Side-chain swaps in a minibinder against bacterial ClpS

The binder covered a surface of ClpS, an adaptor of the bacterial Clp protease, formed by a helix and the neighbouring strands. The helix presented two phenylalanines among charged residues, and the strands offered a tryptophan and accessible backbone groups.

Target sequence: MNYLPFSLLGSESGGQEQEAPDIDVDVLEKEQEDDEEKSPWRVILFDDDIHTFDEVIGQLIKALGCTQDHAEELTYKVHNEGKAEVYKGSFEDCFEVNGVLKEIQLVTEIKG

Starting binder sequence: DRWRRSLARSFAEYLERDVGTPETATPRARRRARRILLRMLRFYGVEPAMTRAQRRAFARLLQ

Co-folded model of the target and the binder:
Amino acid sequence: MNYLPFSLLGSESGGQEQEAPDIDVDVLEKEQEDDEEKSPWRVILFDDDIHTFDEVIGQLIKALGCTQDHAEELTYKVHNEGKAEVYKGSFEDCFEVNGVLKEIQLVTEIKG
Amino acid sequence: DRWRRSLARSFAEYLERDVGTPETATPRARRRARRILLRMLRFYGVEPAMTRAQRRAFARLLQ
């Protein structure tokens, strides 16, 4: 008895919708927008003398999903000012952005 | 390492500001915080910058 007569009865016909994990709801919604006189969390990228501009630009596009022009602007700002805020959002979003930037060992911090 | 210490402090602040206490945090916020903590520890070796008392109070939150 494979299990389930019952599962056998309706299902094996191959139609089944796997249950989508509900955790997606958690990831999809965050609505807090406090009015936010408070600062959200930010990712700060620091200049370094190891990476080329093109490497930094490419990684920023990967991490942020932004345009080439925006990534270039951020890259020049980091170089000229020593650091720049490159992303603002929830802590979890900043942590994900930070992780992508760290794939090539860029120097970053998350600040609130 | 400055950035690791900064991350440790920022995560502790995040727990206080956005996640809450064991009694007030929603299940969603707790799962998110735990996921982030595990990744901090596994990928960066960074522990939250908390006192021992804070750590004990948050152990229930993140377990």

The 63-residue binder met this surface with its first two helices. All structures and binding outcomes described here were computed, and none was measured. A script chose the swaps, and each variant was built on and compared with the running best, initially the starting design.

Variant 1. With I36W in place, predicted binding was far weaker than for the starting design. In binder helix 2, I36 had nestled against target F91, E92 and F95. The variant could not be placed on the target with confidence, which suggested that the bulky indole did not fit the space occupied by isoleucine.

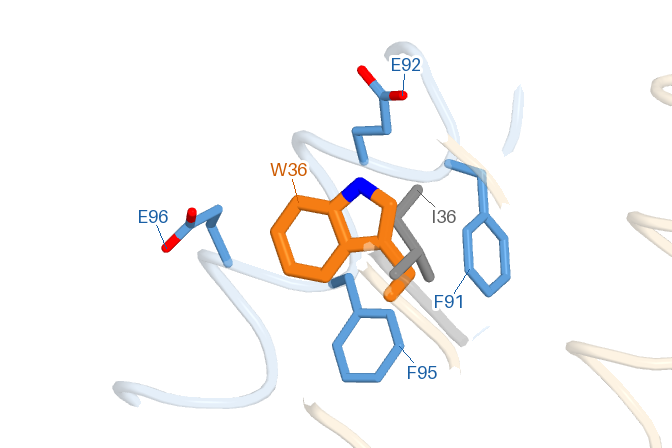
I36W beside target F91, E92, F95 and E96, with the old side chain in gray, the new one in orange and target residues in blue. Dashes in these pictures mark polar contacts in a single prediction; the text counts only contacts that most of the models share.

Variant 2. The affinity prediction for S6D with R39L was an improvement, and both swaps were carried forward. In helix 2, L39 kept the contact with target F95 but gave up the arginine's salt bridge to E96. In helix 1, D6 lost the serine's hydrogen bond to target K111 and still lay against E109, now pairing like charges. A nonpolar neighbour for F95 may have outweighed these costs, but neither swap was tested alone.

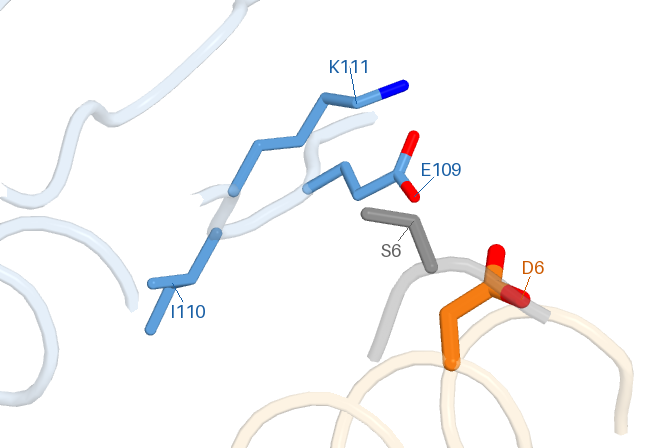
S6D beside target E109, I110 and K111.

Variant 3. The Y14V and R17N double mutant was expected to bind far less avidly than the running best. In helix 1, Y14 had rested on target W41 and F91, and R17 on W41. No reliable pose emerged, possibly because the two shorter side chains left these aromatic rings uncovered.

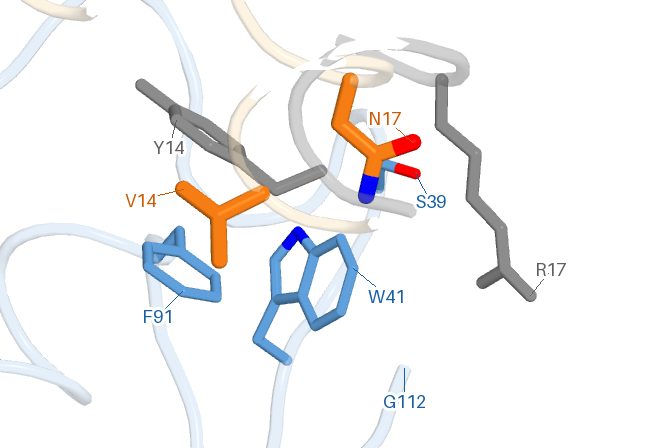
Y14V and R17N overlaid on the earlier pose, with target S39, W41, F91 and G112.

Variant 4. Y44L yielded a binder predicted to grip the target far less firmly than the running best. Both the old tyrosine and the new leucine in helix 2 touched target F95, so the contacts did not explain the loss. An aromatic ring may have complemented that phenylalanine better than a branched aliphatic group.

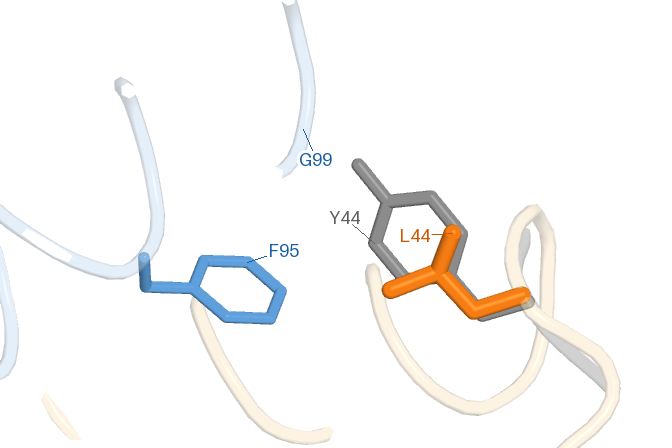
Y44L beside target F95 and G99.

Variant 5. When D18L and R35F were made together, modelled binding was much worse. D18 in helix 1 had formed a hydrogen bond with target W41, and R35 in helix 2 a salt bridge with target E92. Neither nonpolar replacement could supply such a bond, and the variant had no dependable placement. The cost of each swap remained unresolved.

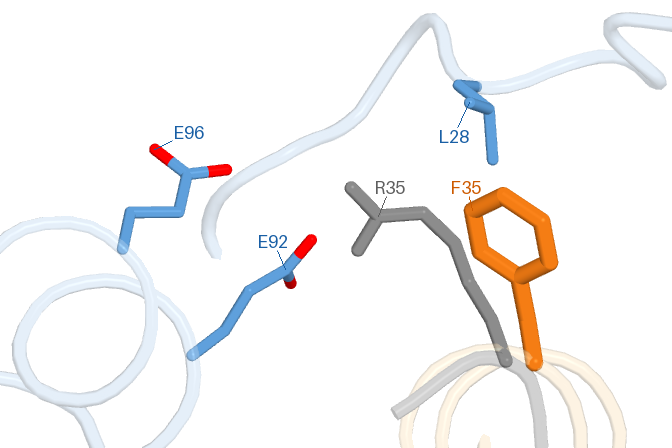
R35F overlaid on the earlier pose, with target L28, E92 and E96.

Variant 6. With Y14A and D18P in place, computed binding was far weaker than for the running best, and the pose was uncertain. Alanine removed the ring that had covered target W41 and F91, while proline removed the carboxylate that had bonded to W41. Proline, lacking a backbone amide hydrogen, may also have disturbed helix 1.

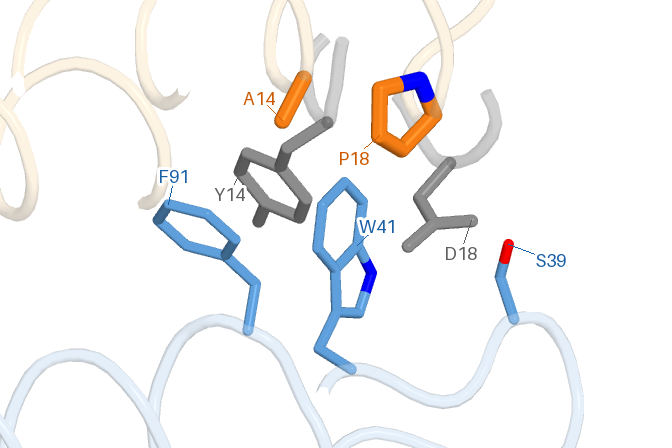
Y14A and D18P overlaid on the earlier pose, with target S39, W41 and F91.

Variant 7. For R9K with F11V, predicted affinity declined steeply. In the running best, R9 of helix 1 formed a salt bridge with target E109, whereas K9 found no lasting partner. V11 kept the phenylalanine's contact with target F91 and added F95, and binder R35, L39 and F43 gained packing against target E92, E96 and G99, respectively. These additions apparently could not make up for the lost salt bridge, the lost ring, or both.

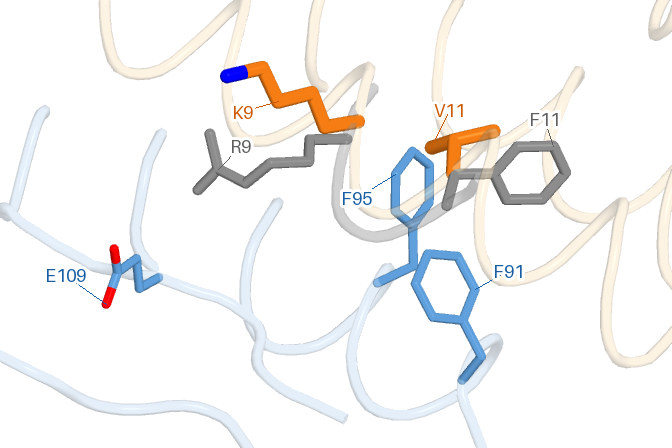
F11V and R9K beside target F91, F95 and E109.

Variant 8. The R17V mutant was expected to bind much less avidly than the running best. Arginine had lain against target W41, and with valine no trustworthy complex was obtained. Being short and β-branched, valine may have both failed to reach the indole and made helix 1 less stable.

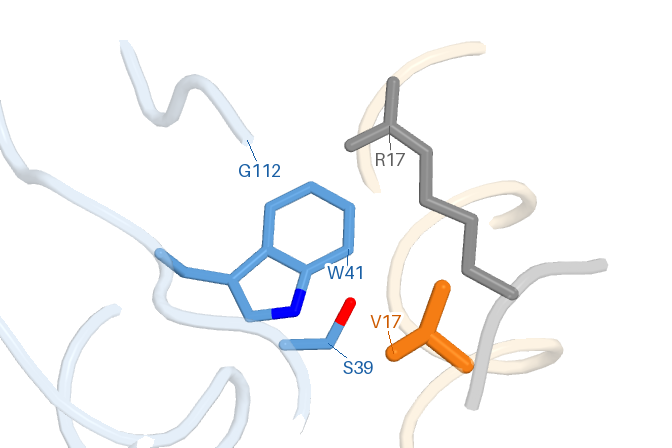
R17V overlaid on the earlier pose, with target S39, W41 and G112.

Variant 9. R9N with D18I gave a binder with a far looser predicted grip. The salt bridge from R9 to target E109 and the hydrogen bond from D18 to target W41 disappeared, and neither new residue engaged the target consistently. The binder shifted, bringing its E13 against W41. One or both polar links may have held helix 1 in register.

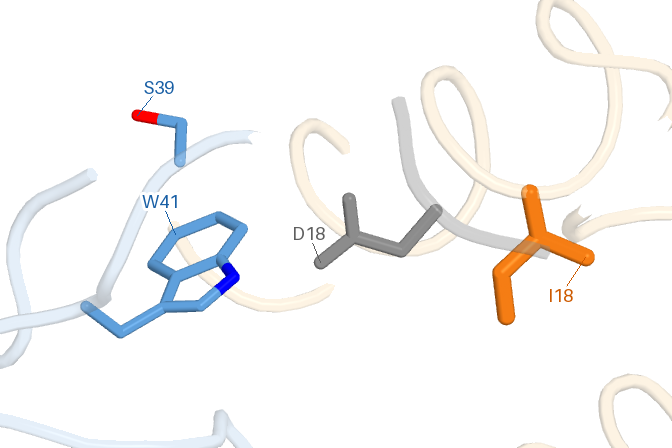
D18I beside target S39 and W41.

Variant 10. When Y14I was made, the binder was predicted to bind much worse. The tyrosine had spanned target W41 and F91, and its replacement left no well-defined pose. Since isoleucine is strongly nonpolar, hydrophobicity alone seemed insufficient at this position.

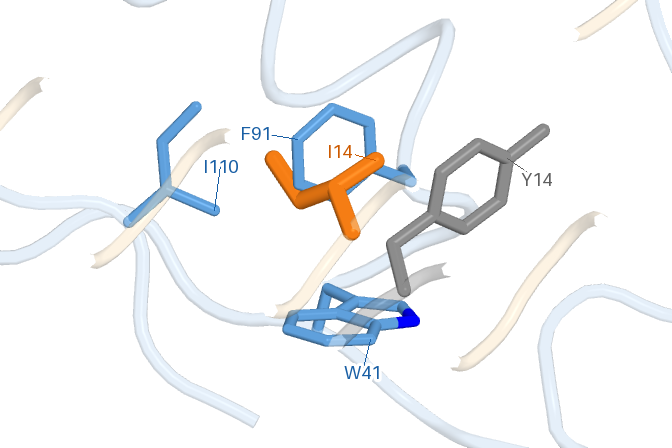
Y14I overlaid on the earlier pose, with target W41, F91 and I110.

Variant 11. With R17F in place, modelled binding was far weaker than for the running best. Phenylalanine did not take over the arginine's contact with target W41 or settle against any other target residue. Together with R17V, this suggested a need for arginine's flexible reach or its positive charge, which can interact favorably with an indole ring.

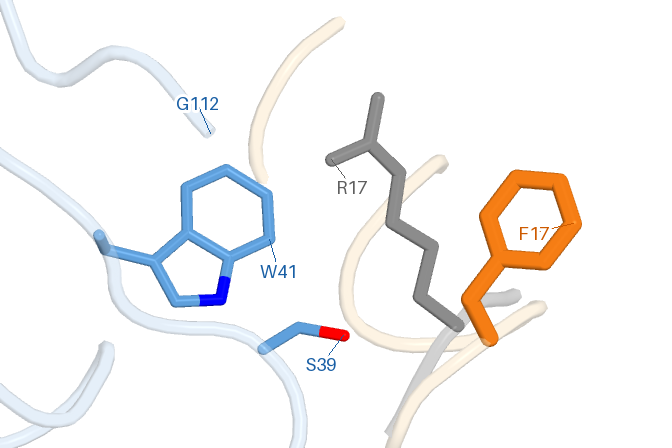
R17F beside target S39, W41 and G112.

Variant 12. The affinity computed for Y14L with I36V fell far below that of the running best, and no pose could be assigned reliably. Y14 had touched target W41 and F91, and I36 had touched F91, E92 and F95. Trimming both probably loosened the packing around F91, although their separate effects were unknown.

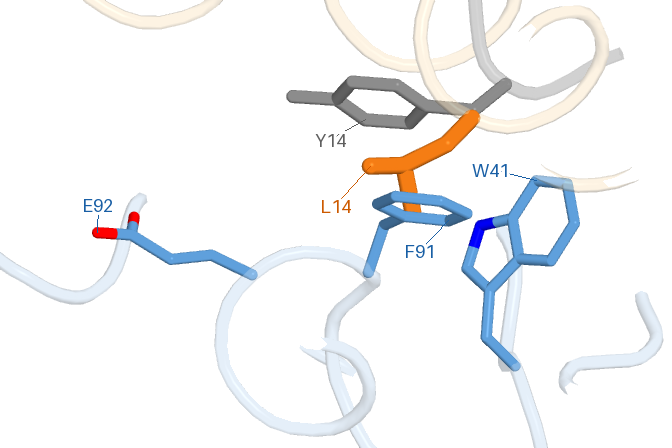
Y14L overlaid on the earlier pose, with target W41, F91 and E92.

Variant 13. The Y14V mutant was expected to bind far less avidly than the running best. Without the ring against target W41 and F91, placement was again uncertain. This swap was thus damaging even without the R17N that accompanied it in variant 3, consistent with a need for a broad, flat side chain.

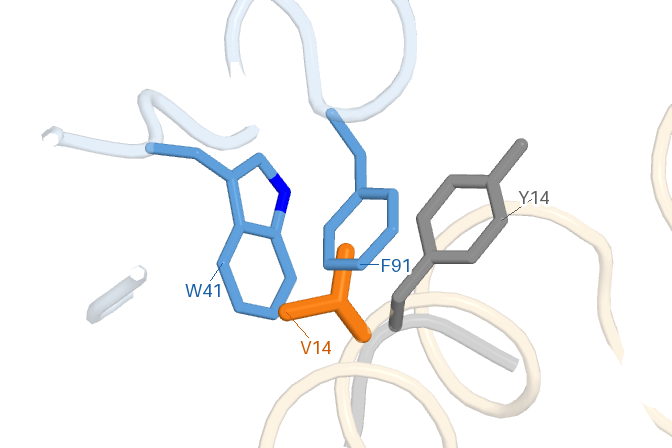
Y14V overlaid on the earlier pose, with target W41 and F91.

Variant 14. Q54R yielded a binder modelled to hold the target much less firmly. This position lay in helix 3, where neither glutamine nor arginine made a persistent target contact, yet the binder moved on the target. Direct contacts offered no explanation, and an effect on the binder's own fold was only a possibility.

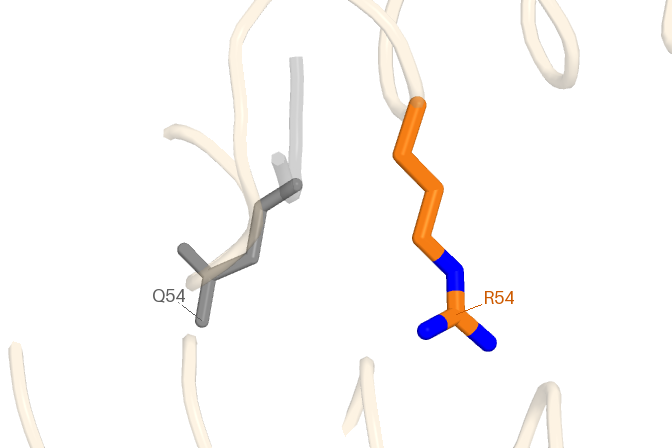
Q54R with the old binder overlaid on the new pose and no target residue near enough to be drawn.

Variant 15. When W3E was made, predicted binding improved, and the swap joined S6D and R39L in the running best. Near the start of helix 1, W3 had leaned on target K102. E3 instead formed a salt bridge with that lysine, packed against V107 and made a hydrogen bond to the backbone of T108. A complementary charge able to accept hydrogen bonds appeared to suit this edge of the site better than a large ring.

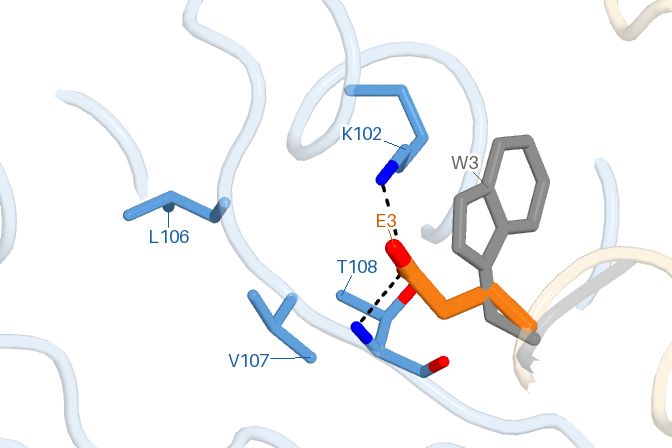
W3E with the old binder overlaid on the new pose, beside target K102, L106, V107 and T108.

Variant 16. With D18N and R32M in place, predicted binding was far weaker than for the new running best, and no convincing pose was found. D18 had bonded to target W41, while R32 in helix 2 had packed against target E92 and paired with its charge. The replacements were broadly similar in shape but neutral, which pointed to a role for charge at one or both positions.

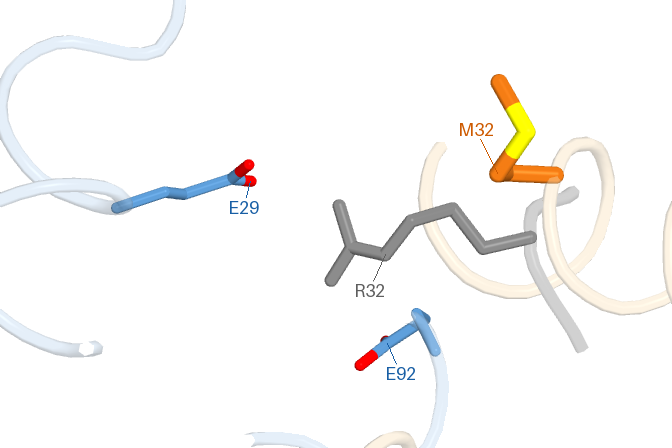
R32M overlaid on the earlier pose, with target E29 and E92.

Variant 17. For S10M with D18L, computed affinity dropped sharply. Helix 1 lost the hydrogen bonds from S10 to the backbone of target I110 and from D18 to target W41, and neither replacement made a stable contact. The binder shifted, and its E3 left target V107 and T108 while its D6 moved away from target E109. New contacts from binder F11, R35 and L39 to target F95, D93 and E96, respectively, seemingly did not compensate.

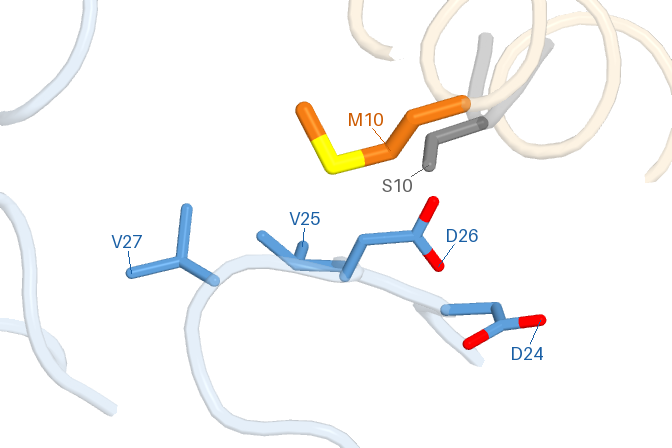
S10M with the old binder overlaid on the new pose, beside target D24, V25, D26 and V27.

Variant 18. The R32S mutant was expected to bind less avidly than the running best. Arginine's packing and salt bridge with target E92 gave way to a hydrogen bond from serine. Keeping a polar link may have limited the damage, but a small neutral hydroxyl seemed an incomplete substitute for a long, positively charged side chain.

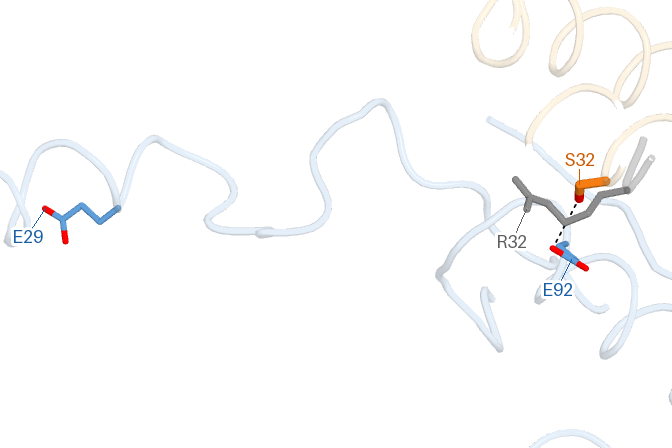
R32S beside target E29 and E92.

Variant 19. R17Q with Y44A produced a binder predicted to grip far less firmly, and its position on the target was unresolved. In the running best, R17 only grazed target W41 and G112, while Y44 rested on target F95. Losing the tyrosine ring was a plausible cause, but single swaps at both positions had been costly earlier, so neither could be singled out.

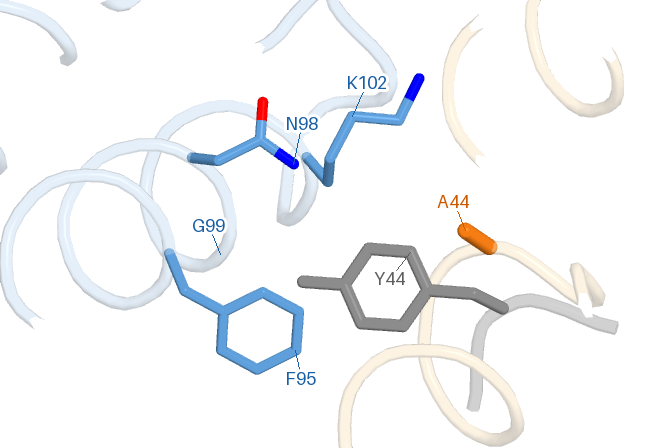
Y44A overlaid on the earlier pose, with target F95, N98, G99 and K102.

The best design overall was variant 15, which carried W3E, S6D and R39L. It had a confidently modelled interface and was predicted to bind far better than the starting design.

Final binder sequence: DRERRDLARSFAEYLERDVGTPETATPRARRRARRILLLMLRFYGVEPAMTRAQRRAFARLLQ

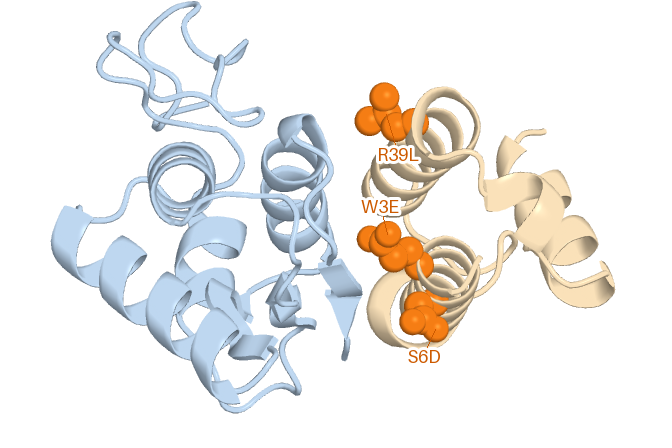
The whole final complex, with the target in pale blue, the binder in pale orange and the side chains changed by W3E, S6D and R39L as orange spheres.

The predictions favored a binder that closely covered target W41, F91 and F95, using aromatic F11, Y14 and Y44 and aliphatic I36, L39 and M40. Single swaps supported tyrosine over aliphatic residues at binder positions 14 and 44, isoleucine over tryptophan at 36, and arginine over valine or phenylalanine at 17. The evidence for F11 and L39 came only from paired swaps, and M40 was never varied.

Around this core, the predictions favored matched polar partners: glutamate at binder position 3 for target K102 and the T108 backbone, and arginine at 32 for target E92. Paired swaps also argued, less directly, for keeping binder S10 and D18 as hydrogen-bond partners of target I110 and W41. Binder D6 was tolerated beside target E109 but was never shown to help. The changes to avoid were shrinking the aromatic side chains, crowding position 36 and replacing polar links with nonpolar groups, even where new contacts appeared elsewhere.